# Changing a nanobody against a bacterial ATP-binding protein

The target is a bacterial ATP-binding protein, or possibly one domain of it: MPKVIMTCGRICSGKSTYALKLREELGAVILSVDELMLDILGGDIGDMHDEYVRRTEAYLYKKSAEMIAAGTDVILDWGFWTRQERDFAREFYRSRGIACEFHYITVDDEEWERRVKKRNTEVAAGRSDAYFIDEGLAAKFRGIFEEPEDGEMDLVIK

The starting binder is a nanobody (VHH) of 125 residues: QVQLVESGGGLVQTGGSLRLSCAASGRTSGLKYMGWFRQAPGKEREFVSSIELDLDVTFYANSVKGRFTISRDNAKNTVYLQMNSLKAEDTAVYYCAADRDGSGDYDDEEGFDYWGQGTQVTVSS

Modelled complex:
């Protein structure tokens, strides 16, 4: 019985590493908004970013349902930063009779800051294609993530 | 650039039904959500129901879940609210609203960019 697993966590929380491990364990397919947008559209697309995220998410939601019907487990590896994004996903799958669950990959503030600093060092040294996260961007990312409430997540990973 | 026109309000007895319609015109492509809010006398406006227009995902306030159904006719750019088992507490002005850019959540009044004039629903005992 295939299911959809949605990863939730801050940027730099290790969601993508966790998703790769889970894919191997389940024989699943990972659907990633960031990966698709980078491969198709490249880096900075300016004012169109939010619209293309919206379109990409809508497409991948529909594709995930098709994959489930074909018997394939699916992992959604994208934002899910707000409670309402998470509610949307649950209702989409509930209304279609598709089993789904959220896995929350946690990181405390001190460890998060260390991971952001490490990422920035690697970007500055040319060892990573990721983007640099300055103090302003870090504060924005910290502010837009809505911590899950008690009982909201199906599994919590430290 | 989007006009929303509500219809279907009126007077109905407790236990009765009404169907509200909201016709959208103008530049309707790219709308993310359409939905309904209501305001009873002396109260703040509150979320009732919404539908996300890309995937037809629907949302309801707890107070109306199971009694109200939101739906749409994509060909007519029209959203409907079927209200069954009406109670006196449902008496309010009902407003249609729409959100274009996905900046609003499914139930966040401040994120909705376009509003209709409202239609009165009165439920008498």
């Amino acid at each position: 019985m295939p299911k959809v697993i949605m990863t939730c966590g801050r940027i730099c929380s290790g969601k993508s590493t966790y998703a790769l491990k889970l894919r191997e364990e389940l024989g699943a397919v990972i659907l990633s908004v960031d990966e698709l947008m980078l491969d198709i559209l490249g880096g900075d697309i300016g004012d169109m970013h939010d619209e293309y995220v919206r379109r990409t998410e809508a497409y991948l939601y529909k594709k995930s349902a098709e994959m489930i019907a074909a018997g394939t487990d699916v992992i959604l590896d994208w934002g899910f930063w707000t409670r309402q994004e998470r509610d949307f996903a649950r209702e989409f799958y509930r209304s279609r009779g598709i089993a789904c669950e959220f896995h929350y990959i946690t990181v405390d503030d001190e460890e998060w800051e260390r991971r952001v600093k490490k990422r920035n060092t690697e970007v500055a040294a040319g060892r990573s294609d990721a983007y640099f996260i300055d103090e302003g961007l870090a504060a924005k990312f910290r502010g837009i993530f809505e911590e899950p409430e008690d009982g909201e997540m199906d599994l919590v990973i430290k | 650039q989007v006009q929303l026109v509500e219809s279907g309000g009126g007077l109905v007895q407790t236990g009765g039904s009404l169907r509200l319609s909201c016709a959208a015109s103008g530049r309707t492509s790219g709308l993310k959500y359409m939905g309904w809010f209501r305001q009873a006398p002396g109260k703040e406006r509150e979320f009732v129901s919404s539908i996300e227009l890309d995937l037809d995902v629907t949302f309801y306030a707890n107070s109306v879940k199971g009694r109200f159904t939101i739906s749409r006719d994509n060909a007519k750019n029209t959203v409907y609210l079927q209200m069954n088992s009406l109670k006196a507490e449902d008496t309010a002005v009902y407003y249609c609203a729409a959100d274009r850019d996905g900046s609003g959540d499914y139930d966040d009044e401040e994120g909705f960019d376009y509003w209709g004039q409202g239609t009165q629903v009165t439920v008498s005992s």

The structures and binding effects described here are all computed, and none is measured. Residues are numbered sequentially along each chain, not by an antibody scheme.

## The site

The nanobody sits against target helices that offer several kinds of surface. Target R54 forms a salt bridge with binder D54 and hydrogen bonds with the backbone of binder G30 and L31 in CDR1 and R100 in CDR3. It also lies against binder K32, another positive charge.

In CDR2, binder L55 rests among target A58, Y61, K62, F88 and F92. Binder E52, V57 and F59 also gather around target F88. At a more polar patch, CDR3 residues D105 and Y106 touch target Q84, and Y106 hydrogen-bonds to target D87.

Each mutant is made from, and compared with, the working design, meaning the best so far.

## Y106->Q and D107->Q

Changing Y106->Q and D107->Q in CDR3 is predicted to diminish binding. Binder Q106 still touches target Q84 but lacks the tyrosine's packing and hydrogen bond with target D87. Position 107 has no stable contact before or after, while binder G30 and L31 lose their bonds to target R54. The missing ring is a plausible cause, though the changes are not separated.

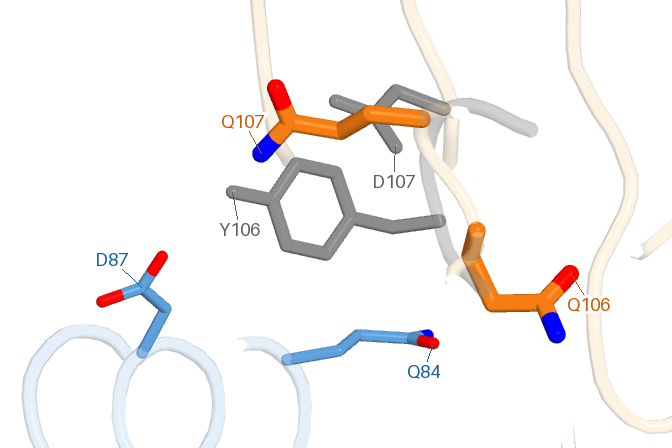
Binder changes Y106->Q and D107->Q, with old side chains gray, new ones orange, and target Q84 and D87 blue. The close-ups each come from a single predicted structure, whose polar contacts are dashed; only those that persist from model to model count as bonds in the text.

## L55->I

The CDR2 change L55->I is predicted to be severely damaging. Leucine fits among target A58, Y61, K62, F88 and F92, whereas the mutant cannot be placed reliably on the target. Isoleucine is equally large and also hydrophobic, but it branches nearer the backbone, which suggests that shape matters here.

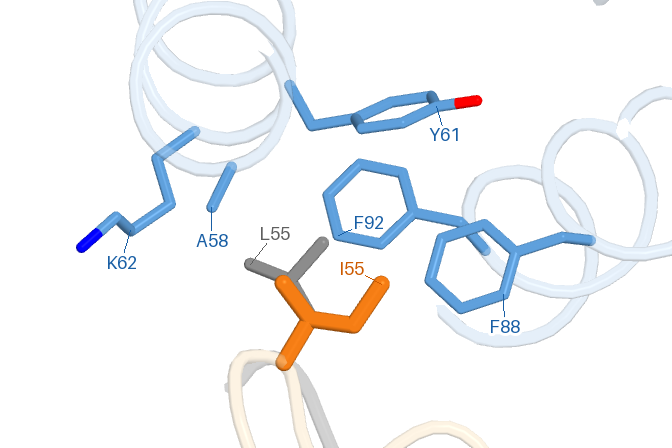
L55->I, laid onto the earlier design's pose, with target A58, Y61, K62, F88 and F92.

## L55->Q and D105->E

Together, L55->Q and D105->E are predicted to diminish binding greatly. No dependable bound arrangement emerges. Glutamine would bring a polar amide to a largely hydrophobic patch, and glutamate would lengthen the side chain beside target Q84. Given the isoleucine result, losing leucine is the likelier problem.

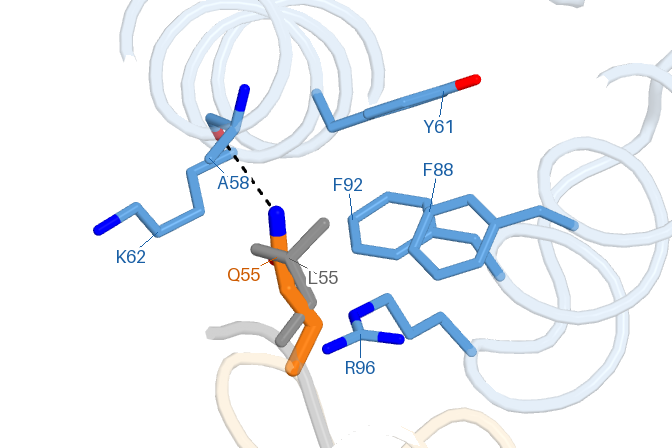
L55->Q with target A58, Y61, K62, F88, F92 and R96.

## F59->Y and D105->Y

The pair F59->Y and D105->Y is predicted to be very damaging. One change adds a hydroxyl to the ring lying against target F88 and E91, and the other replaces a small acid beside target Q84 with a bulky aromatic. Either might crowd the interface, but the mutant's placement is too uncertain to tell.

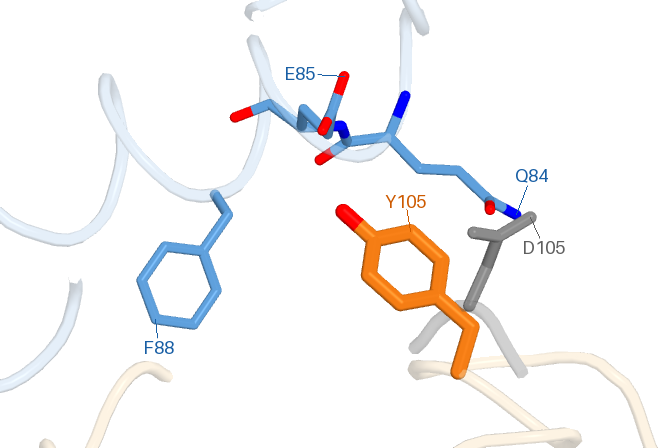
D105->Y with target Q84, E85 and F88.

## L31->D and Y106->S

With L31->D and Y106->S, binding is predicted to diminish sharply. The new contacts cannot be read with confidence. Binder L31 bonds to target R54 through its backbone, which aspartate could also do, although a charge might reshape the loop. Serine is probably too short to reproduce the tyrosine's contacts with target Q84 and D87.

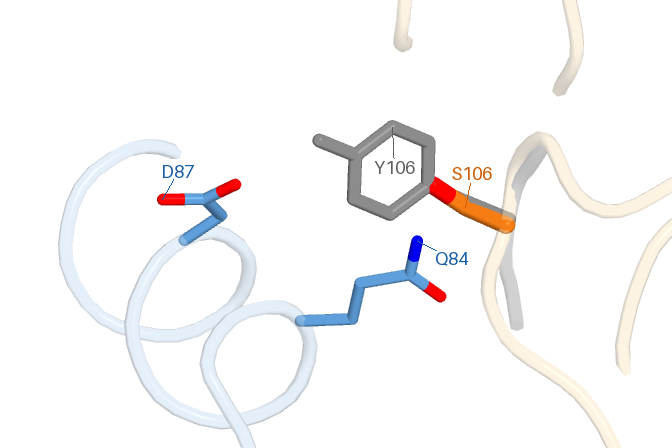
Y106->S, laid onto the earlier design's pose, with target Q84 and D87.

## F59->P

On its own, F59->P is predicted to be highly damaging. It removes the ring that meets target F88 and E91, and no convincing complex results. Proline also restricts the backbone and lacks an amide hydrogen, so local distortion may add to the lost packing.

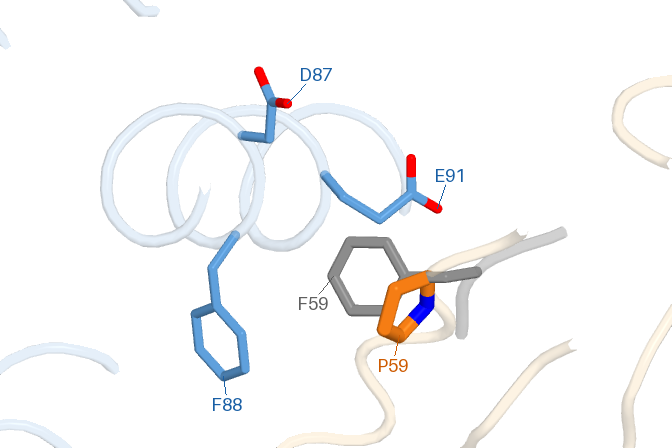
F59->P with target D87, F88 and E91.

## S103->R

In CDR3, S103->R is predicted to be tolerated, leaving binding about the same. Neither serine nor arginine holds a lasting contact with the target, so the added charge apparently finds no partner in this setting. The starting sequence remains the working design.

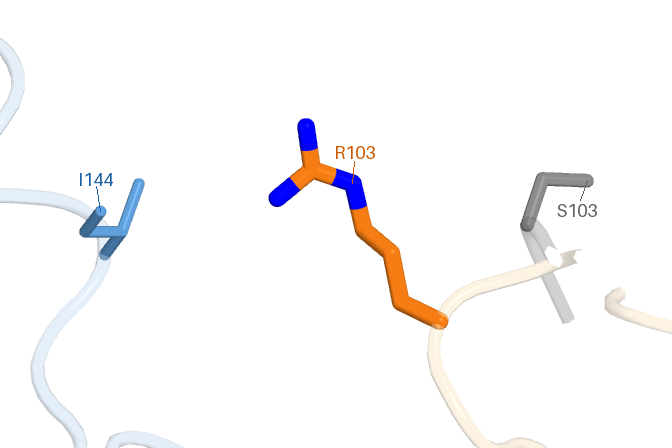
S103->R with target I144.

## D54->E and D105->R

The binder changes D54->E and D105->R are predicted to be neutral overall. The longer acid moves its salt bridge from target R54 to target K62, and binder G30 and L31 lose their backbone bonds to target R54. Binder R105 still touches target Q84 despite the reversed charge. Gains and losses may cancel, and neither change is kept.

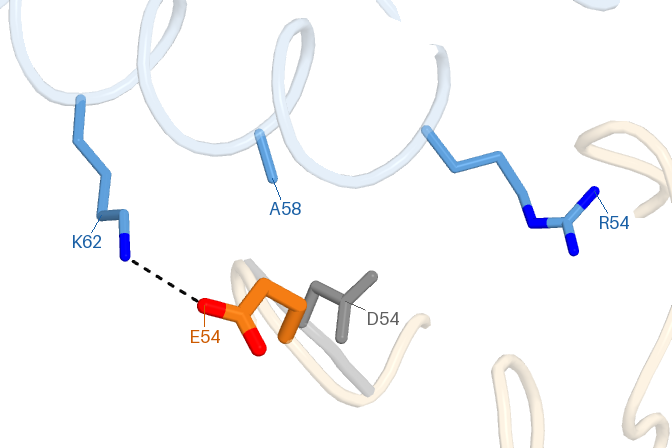
Binder D54->E with target R54, A58 and K62.

## G102->P

The CDR3 change G102->P is predicted to boost binding. Glycine makes no persistent contact, whereas the proline ring lies against target D50, E51 and R54. The close approach of like charges between binder K32 and target R54 disappears, although binder Y106 loses its packing against target D87.

Proline probably helps by adding contact surface, and it may also steady a flexible loop. Its opposite effect at position 59 shows how much the location matters. G102->P enters the working design.

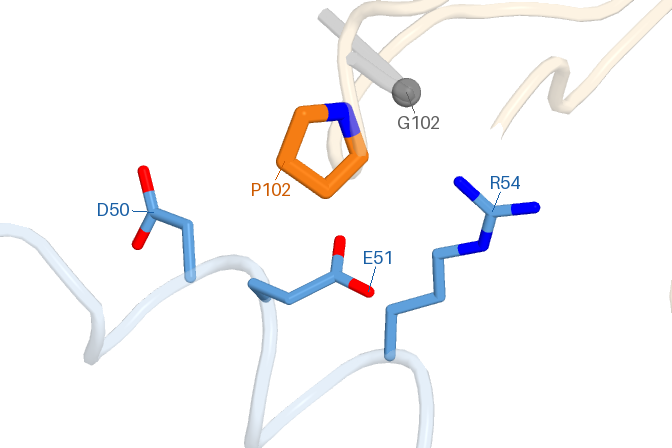
G102->P with target D50, E51 and R54.

## V57->I and D105->N

Combining V57->I with D105->N is predicted to be damaging. Isoleucine keeps valine's contacts with target F88, E91 and F92, asparagine adds a hydrogen bond to target Q84, and binder Y106 regains packing against target D87. None of this explains the decline.

The losses lie elsewhere: backbone hydrogen bonds from binder L31 to target R54 and from binder L55 to target R96, and the contact of binder P102 with target E51. A small shift of the whole interface may be responsible. Both changes are dropped.

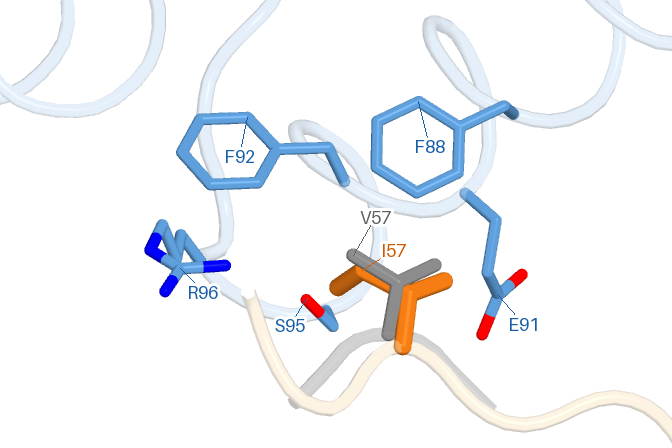
V57->I with target F88, E91, F92, S95 and R96.

## E52->F

In CDR2, E52->F is predicted to diminish binding drastically. The glutamate lies against target F88, and an aromatic ring might seem a natural partner there. Yet the mutant has no well-defined position on the target. A broad, rigid ring may fit this space less well than a flexible acid.

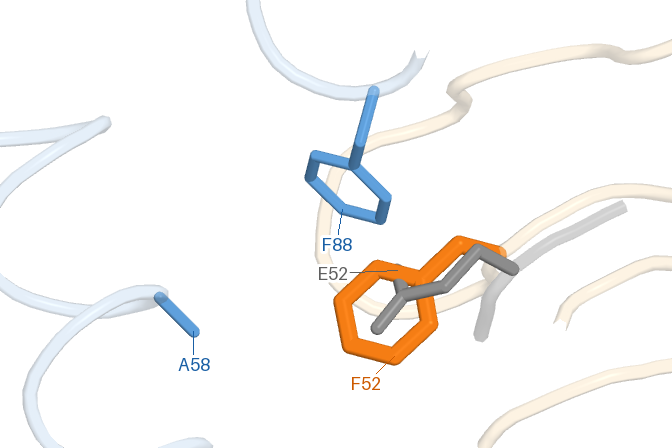
E52->F with target A58 and F88.

## S103->R and D107->S

Together, S103->R and D107->S are predicted to be advantageous. Binder S103 only grazes target D50, but arginine packs against it and forms a salt bridge. Binder D107, which in the working design hydrogen-bonds to target Q84, gives way to a serine with no stable contact. Binder Y106 regains packing against target D87, and binder K32 again approaches the charge of target R54.

S103->R alone is neutral in the starting sequence, so the neighbouring proline may now orient it toward the acid. D107->S could also contribute, and no mutant isolates its effect. Both changes join G102->P in the working design.

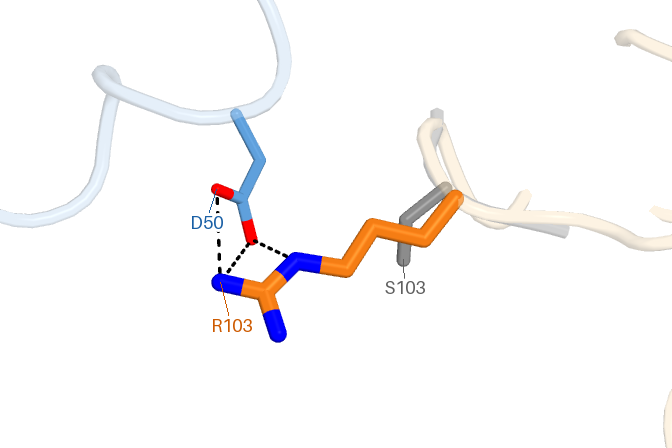
S103->R with target D50.

## E52->F and D105->N

The pair E52->F and D105->N is predicted to diminish binding. Phenylalanine touches target R54 as well as F88, and asparagine stays against target Q84. New polar links join binder K32 to target E51, binder Y33 to target R54, and binder Y106 to target Q84, and the like-charge approach disappears.

However, binder G30 and L31 lose their backbone bonds to target R54. The ring may disturb that arginine at a cost the new contacts do not repay. The working design stands.

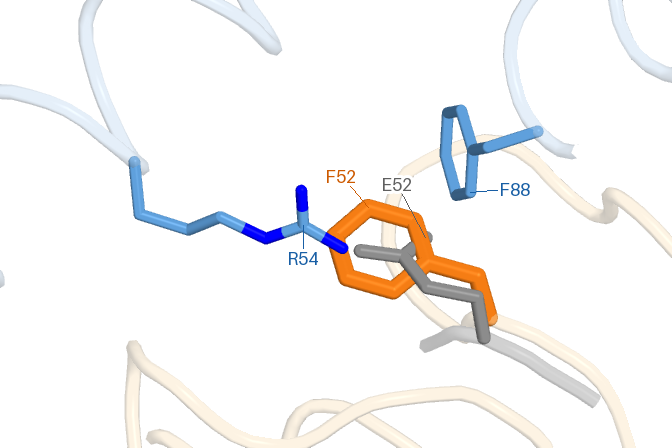
E52->F with target R54 and F88.

## P102->N

Taken alone, P102->N is predicted to be damaging. Asparagine still touches target R54 but gives up target D50 and E51. Binder R103 loses its packing and salt bridge with target D50, and binder D54 leaves target A58. New backbone hydrogen bonds between binder D105 and Y106 and target Q84 apparently do not compensate. This supports the idea that proline positions the adjacent arginine, and proline stays.

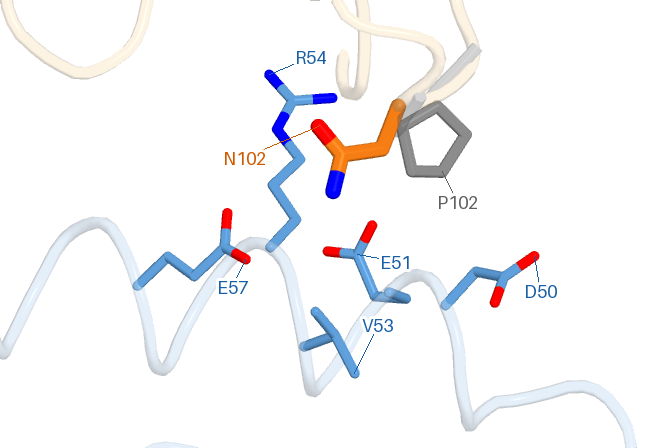
P102->N with target D50, E51, V53, R54 and E57.

## K32->Y and T58->K

Changing K32->Y in CDR1 and T58->K in CDR2 is predicted to be tolerated, with no clear gain. Tyrosine keeps the packing against target R54 without the like charge, while position 58 only brushes target E91 either way.

Target R54 gains a salt bridge with binder E52 and a backbone hydrogen bond with binder P102. It loses its bonds to binder G30, L31 and D54, the last of which pairs with target K62 instead. The exchange seems roughly even, and neither change is carried forward.

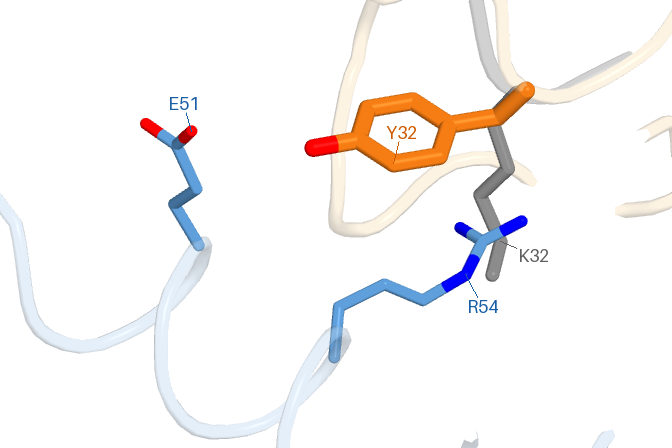
K32->Y with target E51 and R54.

## The resulting design

The best design overall carries G102->P, S103->R and D107->S: QVQLVESGGGLVQTGGSLRLSCAASGRTSGLKYMGWFRQAPGKEREFVSSIELDLDVTFYANSVKGRFTISRDNAKNTVYLQMNSLKAEDTAVYYCAADRDPRGDYSDEEGFDYWGQGTQVTVSS

These changes together are predicted to boost binding greatly over the start, although confidence in the modelled interface is only moderate.

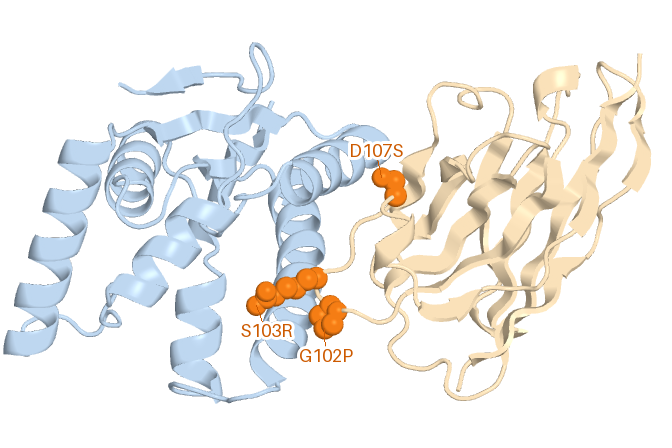
The whole final complex, with the target pale blue, the binder pale orange, and the side chains that differ from the start as orange spheres.

## What this target wants from a binder

Around target F88 and F92, the predictions favor closely fitted hydrophobic side chains in CDR2: leucine at 55, phenylalanine at 59 and, less certainly, valine at 57. They disfavor isoleucine at 55, proline at 59 and phenylalanine in place of binder E52.

Near target D50 and E51, they favor a rigid proline at binder position 102 followed by a positive arginine, with serine at 107 as a companion of unknown importance. Target R54 is served by the CDR1 backbone and the acid of binder D54, though other arrangements fare about as well.

Beside target Q84 and D87, the predictions favor binder Y106, which offers both a ring and a hydrogen bond. Smaller polar replacements appear best avoided, although that evidence comes only from paired changes.